# Designing a minibinder against a PIN domain protein

A lone phenylalanine is the only aromatic residue in a helical site otherwise made of aliphatic, charged and small polar side chains. The site belongs to our target, a PIN domain-containing protein from the DPANN group.

Target sequence: MDLVIDANILFAALIKKGKTEELLFKDNLHIFAPEFIFEEFEKYSSLILEKTERSKEEFEKLIEILRKRIKIISSEETEEYLIEAIKICPDKKDTDYFALALKMNCAIWSNDNTIKAKQNRIDIYSTEDLMKLI

Starting minibinder, 92 residues: MSKKKKIVKELKELLEDFARDGGKSEEADDEFLKRLDEIFDGRENYLVEAMRILVKRKRFKGVKIQMEKAIKKLEDMDDDDDEDIEDYFFKN

Predicted starting complex, target first:
């Protein structure tokens, strides 16, 4: 199953052990993210470090592993989908995630109820939804 | 000159100016967005919105890609098909 993740899924795994981390490493899930996810990570990295329940060593090791686990797609590969993504996306901050999901023809893994409720072009799976599908 | 042909001409001129000056200063980028908005009479539309996102994120190669795609789309439309222009560019 191919999935685009949003930044909050990445952040949830970095903050504490739990179901999000477990699902990110599940063998039958193929995890994609746009390059933009690193700009969001850099923007919030100090806050994530303040909130994390992980040791510094564990946090840094997990980031290194996740960079290899998540397939990052360049913004150049998704730019032809940008206008279509803008048309369907309820919030402009999510445009790159929607453009990638359109390119890959796959769902977005997100716990954002707004994008789930306000559009139906791209399937939105919550963490709870994914646990039921396994 | 049809509305479509006027828009195509203005977009091509704007793209040429962006090829010289785009990304070199905030003032040049603001001028590009202002002129683009004026081409569409200040109406909310998807191309202007995409360009604002791309300029804000400094994705200037993407500006060229989207401008060229929009010009090509307009050139491929029938000259008298104002409904296709409305559907492709404008929020409804």
């Amino acid at each position: 199953m191919d999935l685009v993740i949003d930044a909050n899924i990445l952040f949830a795994a970095l903050i504490k052990k739990g179901k999000t981390e477990e699902l990110l490493f599940k063998d039958n899930l193929h995890i994609f993210a746009p390059e933009f996810i690193f700009e969001e990570f850099e923007k919030y990295s100090s806050l994530i470090l303040e909130k994390t329940e992980r040791s510094k060593e564990e946090f840094e090791k997990l980031i290194e592993i996740l960079r290899k686990r998540i397939k990052i797609i360049s913004s150049e590969e998704t730019e032809e989908y940008l206008i279509e993504a803008i048309k369907i996306c309820p919030d402009k901050k999510d445009t790159d995630y929607f453009a990638l999901a359109l390119k890959m023809n796959c769902a977005i893994w997100s716990n954002d109820n707004t994008i789930k409720a306000k559009q139906n072009r791209i399937d939105i799976y919550s963490t709870e939804d994914l646990m039921k599908l396994i | 000159m049809s509305k479509k042909k006027k828009i195509v001409k203005e977009l091509k001129e704007l793209l040429e100016d962006f090829a010289r000056d785009g990304g070199k200063s905030e003032e040049a980028d603001d001028e590009f967005l202002k002129r683009l908005d004026e081409i569409f009479d200040g109406r909310e539309n998807y191309l202007v919105e995409a360009m604002r996102i791309l300029v804000k994120r400094k994705r200037f190669k993407g500006v060229k890609i989207q401008m060229e795609k929009a010009i090509k789309k307009l050139e491929d439309m029938d000259d008298d098909d104002d409904e296709d222009i409305e559907d492709y560019f404008f929020k409804n």

All structures and binding changes here are computed, not measured.

Initially, the binder's helix 3 lays Y46, E49, A50, I53 and L54 across target L82, I86 and K87. Binder R57 rests against target F36, and both it and loop residue R59 form salt bridges with target D96. Helix 4 meets target E76, E79, E80 and I83. Each candidate is made from the best design so far and compared with it.

## Candidate 1

Q: Is the K69M variant better, worse or the same at binding the target?

A: Better, by prediction. In helix 4, K69 hydrogen-bonds to the backbone of target E80, whereas methionine packs against that residue. A flexible nonpolar chain may fit here at a lower cost in shed water. K69M is carried forward.

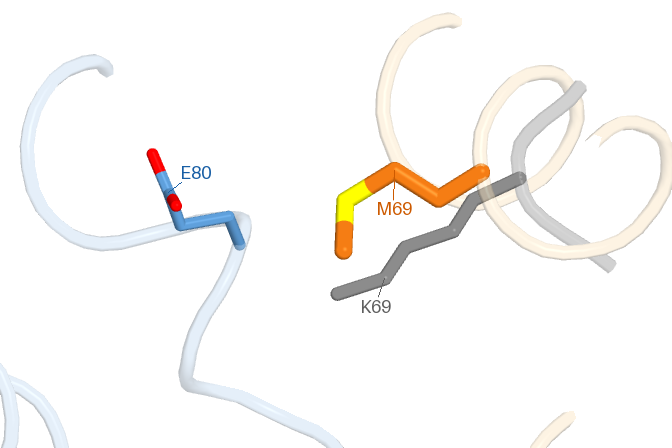
K69M beside target E80, with the old side chain gray, the new one orange and the target's residues blue. Here and below, any dashes link polar atoms that lie close in one sampled model; the text goes by what most predictions agree on, which may be fewer bonds.

## Candidate 2

Q: What does E49A do to complex formation?

A: Complex formation is predicted to be disfavoured. Both side chains touch target I86 from helix 3. Alanine offers less surface, however, and cannot pair with target K92 as glutamate does in the starting model, which may explain the loss. E49 stays.

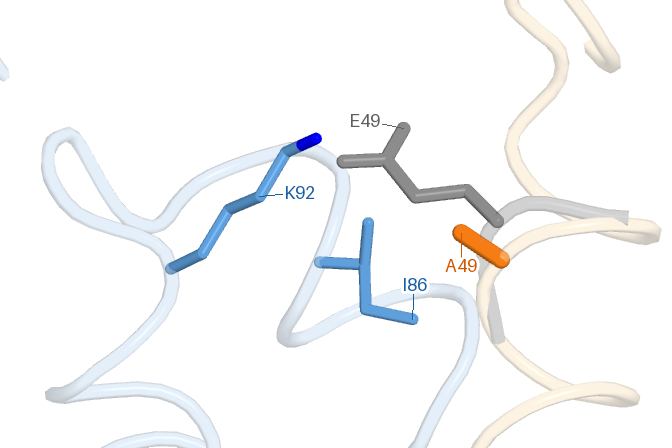
E49A with target I86 and K92.

## Candidate 3

Q: Is the variant with L54F and R57M worse at binding than the best design so far?

A: Yes, it is predicted to be far worse. Before these helix 3 edits, L54 sits against target L82, while R57 meets target F36 and D96. Afterwards, the binder cannot be placed reliably. Crowding by phenylalanine or loss of the salt bridge could be responsible. Neither edit is kept.

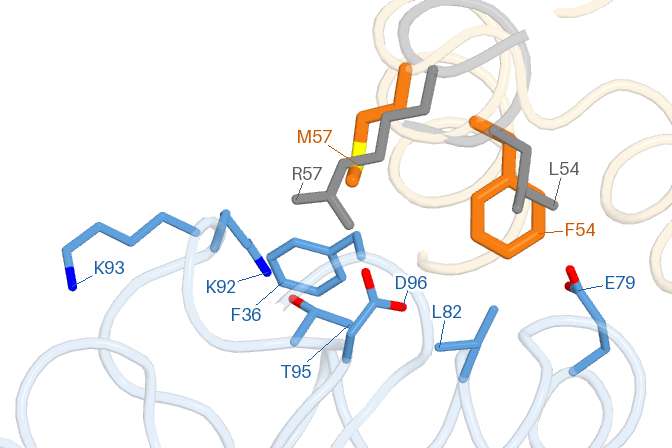
L54F and R57M amid target residues including F36, L82 and D96.

## Candidate 4

Q: With R59D, is binding tightened or loosened?

A: Greatly loosened, by the look of the model. The loop arginine bridges target E79 and D96; aspartate instead puts a negative charge near E79, probably repelling it. Binder R57 also loses target F36, and binder I65 loses its packing on E79. R59 stays.

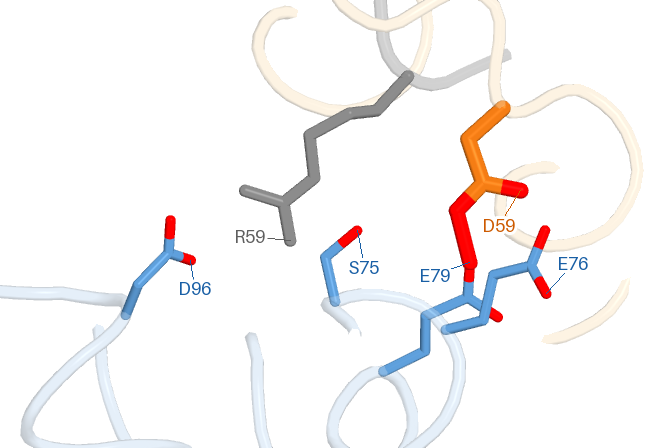
R59D with target S75, E76, E79 and D96.

## Candidate 5

Q: Do L47M and D87H make binding better, worse or the same?

A: Worse, as computed. In helix 3, methionine packs against target I83, which leucine only grazes. Binder position 87, in helix 5, just brushes target K87 either way. Elsewhere, binder L54 gains target E79, but binder R57, R59 and I65 lose target F36, D96 and E79, respectively. The interface may shift, though neither edit can be singled out. Both are dropped.

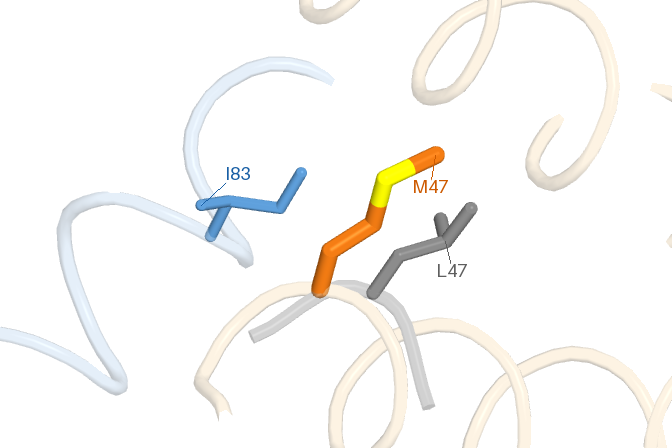
L47M beside target I83.

## Candidate 6

Q: How do M51V and Y88E affect complex formation?

A: Complex formation is predicted to be favoured. Position 51, in helix 3, has no lasting target contact before or after. In helix 5, Y88's backbone hydrogen bond to target K87 gives way to a glancing contact. Glutamate may suit the nearby positive charge, but the contacts do not explain the gain or assign it to either edit. Both are carried forward.

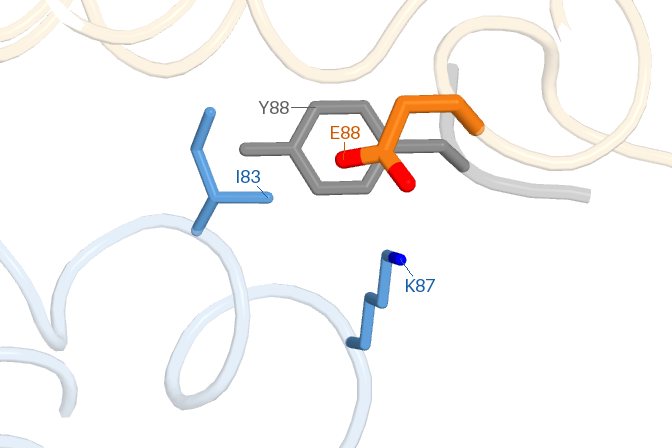
Y88E with target I83 and K87.

## Candidate 7

Q: Is the variant with R59N and G62K worse at binding?

A: Yes, far worse in the prediction, with no dependable binding arrangement. R59 touches target S75 and bridges E79 and D96, while G62 in helix 4 skims E79. Neutral asparagine cannot replace those salt bridges, and lysine may not fit where glycine does. Both edits are discarded.

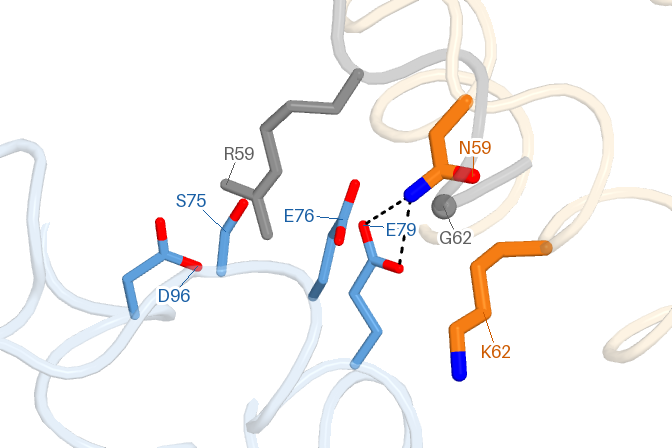
R59N and G62K with target S75, E76, E79 and D96.

## Candidate 8

Q: With R57H and M69L, is binding tightened or loosened?

A: Loosened, according to the model. Leucine preserves the packing on target E80, and binder E88 gains a backbone hydrogen bond to target K87. Histidine, shorter than arginine and mostly neutral, loses target F36 and D96, making it the likelier cause. Neither edit is kept.

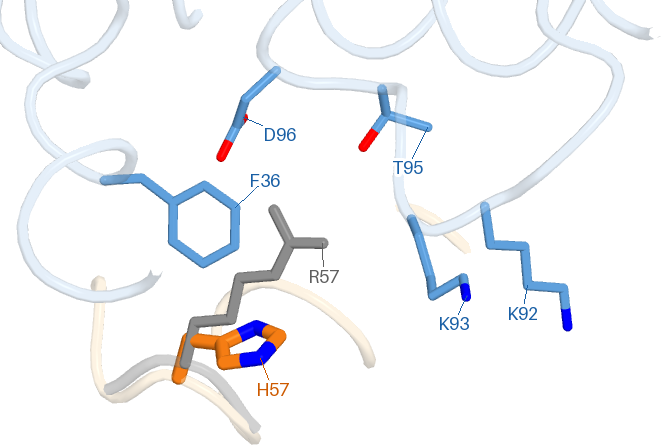
R57H amid target residues including F36 and D96.

## Candidate 9

Q: Is the variant with E44P and K64I better, worse or the same?

A: About the same, by prediction. Neither loop position 44 nor helix 4 position 64 holds a target contact, before or after. Binder L54 gains target E79, and binder E88 gains a hydrogen bond and salt bridge to target K87. Binder I53, R57 and R59 lose target I86, F36 and D96, respectively. These changes may cancel out. The edits are not adopted.

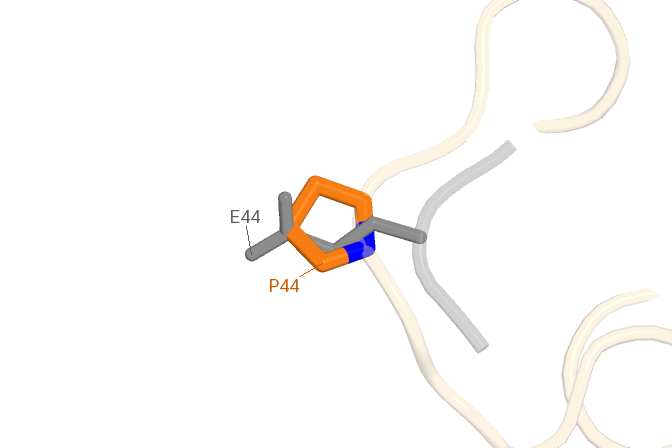
E44P, with no target residue close enough to draw.

## Candidate 10

Q: What does R57I do to complex formation?

A: Complex formation is predicted to be strongly disfavoured, and no trustworthy placement emerges. This edit isolates position 57. Short, branched isoleucine cannot form a salt bridge with target D96 and probably lacks the reach for F36. R57 stays.

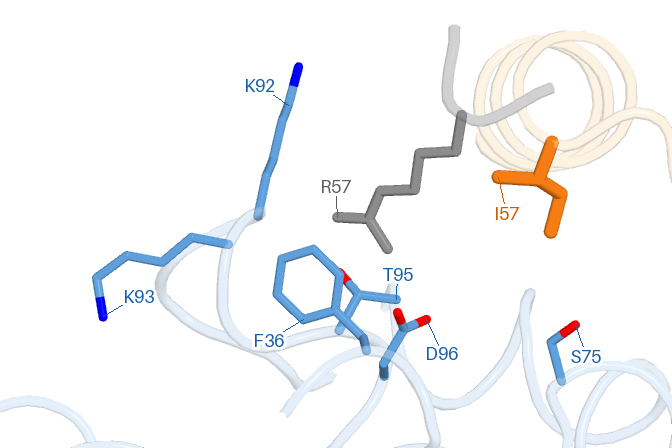
R57I amid target residues including F36, T95 and D96.

## Candidate 11

Q: Do R57Y and I65W make binding worse?

A: Yes, computed binding is far worse. Tyrosine holds neither target F36 nor D96. Tryptophan extends position 65's packing in helix 4 from target E79 to E80 as well, and binder E49 gains packing and a salt bridge with target K92. Meanwhile, binder R59 loses target S75, and binder M69 loses E80. Removing arginine plausibly dominates, although tryptophan's bulk may contribute. Both edits are dropped.

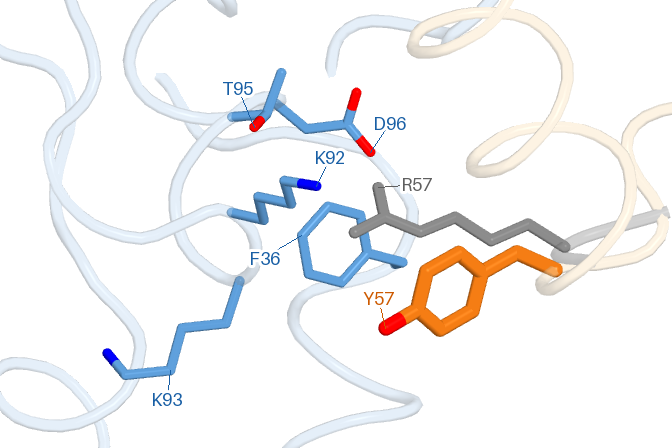
R57Y amid target residues including F36, K92 and D96.

## Candidate 12

Q: With Q66N, is binding tightened or loosened?

A: Tightened, the model suggests. Asparagine keeps this helix 4 position's hydrogen bond to the backbone of target E79 and restores the packing on I83 seen at the start. Binder I65 gains target E80, and binder E88 forms a salt bridge with target K87. The shorter amide may let the helix settle closer. Q66N is carried forward.

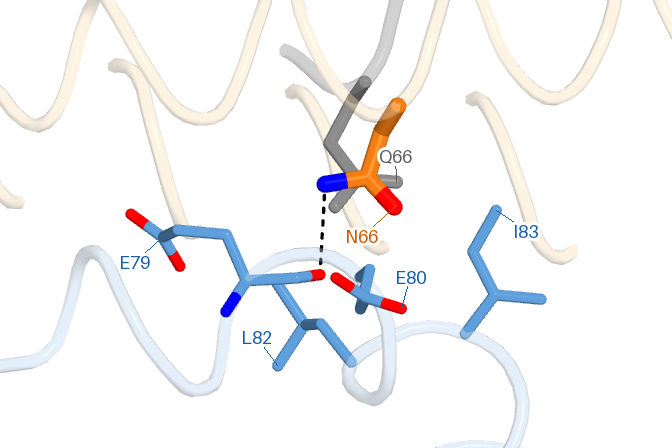
Q66N with target E79, E80, L82 and I83.

## Candidate 13

Q: Is the Y46Q variant better, worse or the same compared with the best design so far?

A: Worse, by prediction. Both residues lie against target I86 and K87 from helix 3, so no partner is lost. A broad ring probably covers their hydrocarbon portions better than a flexible, polar amide does. Y46 stays.

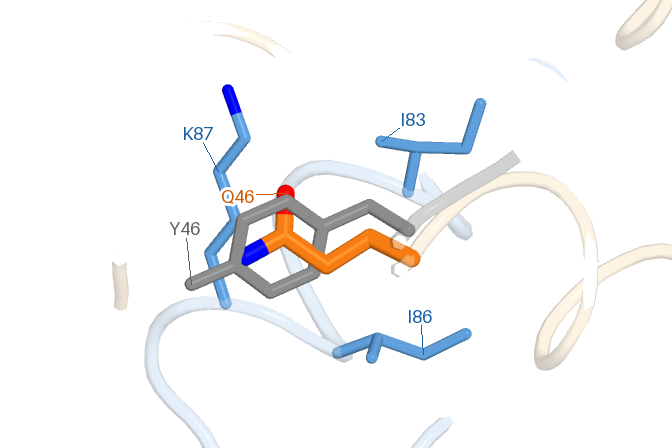
Y46Q with target I83, I86 and K87.

## Candidate 14

Q: How does L54D affect complex formation?

A: Complex formation is predicted to be strongly disfavoured. Leucine makes a hydrophobic contact with target L82; with aspartate, no reliable complex is found. Burying a charge against L82, near acidic target E79, is probably costly. L54 stays.

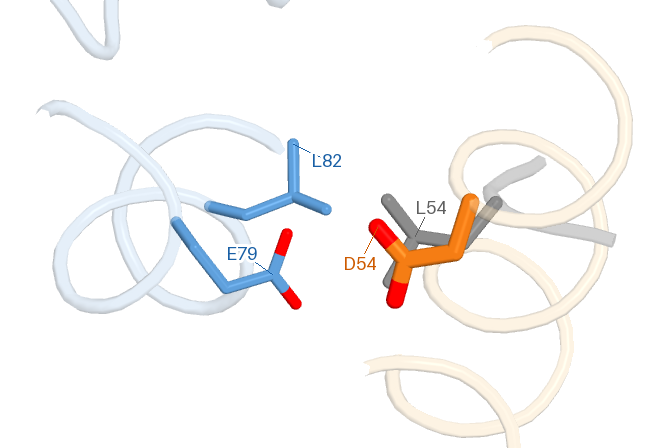
L54D with target E79 and L82.

## Candidate 15

Q: Is the variant with L47P and G62M worse at binding?

A: Yes, it is expected to be far worse, and its position on the target becomes uncertain. L47 by now packs against target I83, and G62 lightly touches target E79. Proline may disrupt helix 3, methionine may crowd the interface, or both. Neither edit is kept.

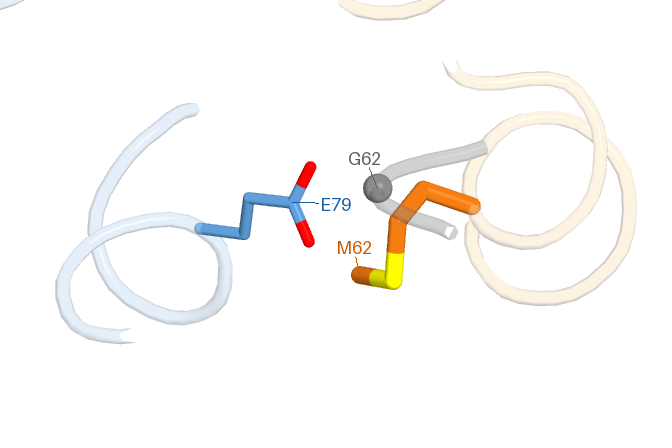
G62M beside target E79.

## Candidate 16

Q: With Y46F and I65L, is binding tightened or loosened?

A: Seemingly neither, in the model. Phenylalanine retains target I86 and K87, suggesting that tyrosine's hydroxyl is dispensable. Leucine keeps target E80 but gives up E79. The edits are not adopted.

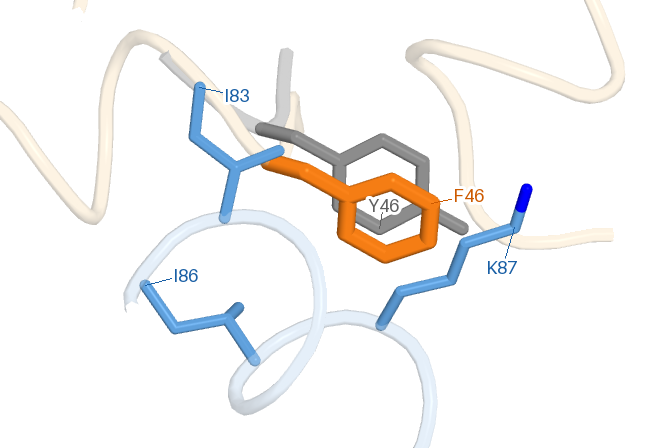
Y46F with target I83, I86 and K87.

## What this target wants

The best design overall carries M51V, Q66N, K69M and Y88E. It is predicted to bind far better than the start, with a confidently modelled interface.

Final sequence: MSKKKKIVKELKELLEDFARDGGKSEEADDEFLKRLDEIFDGRENYLVEAVRILVKRKRFKGVKINMEMAIKKLEDMDDDDDEDIEDEFFKN

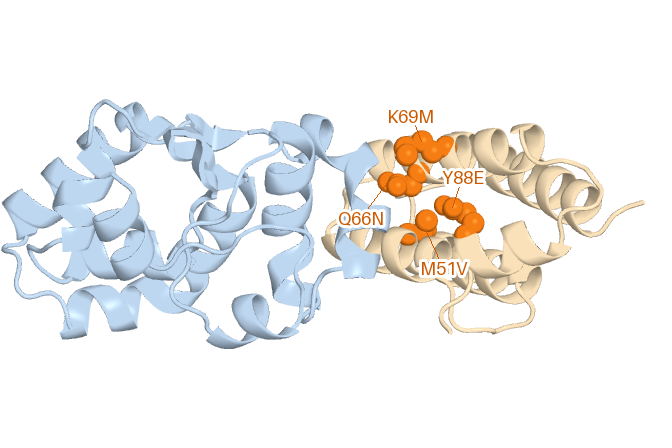
The final complex, with the target pale blue, the binder pale orange and side chains that differ from the start as orange spheres.

The predictions favour arginines at binder positions 57 and 59, the first spanning target F36 and D96, the second bridging target E79 and D96. Every candidate that replaces either fares worse.

Along helix 3, they favour nonpolar cover for target L82, I83 and I86, supplied by binder L47, A50, I53, L54 and an aromatic ring at 46. In helix 4, they prefer a short amide at 66 and methionine over lysine at 69. Opposite charges line the rim, where binder E49, K61 and E88 pair with target K92, E76 and K87, although K61 is untested and Y88E is never tried alone.

The predictions argue against aspartate at binder positions 54 and 59, alanine at 49 and glutamine at 46. Phenylalanine at 54, proline at 47 and long side chains at 62 also look risky, though that evidence comes only from paired edits.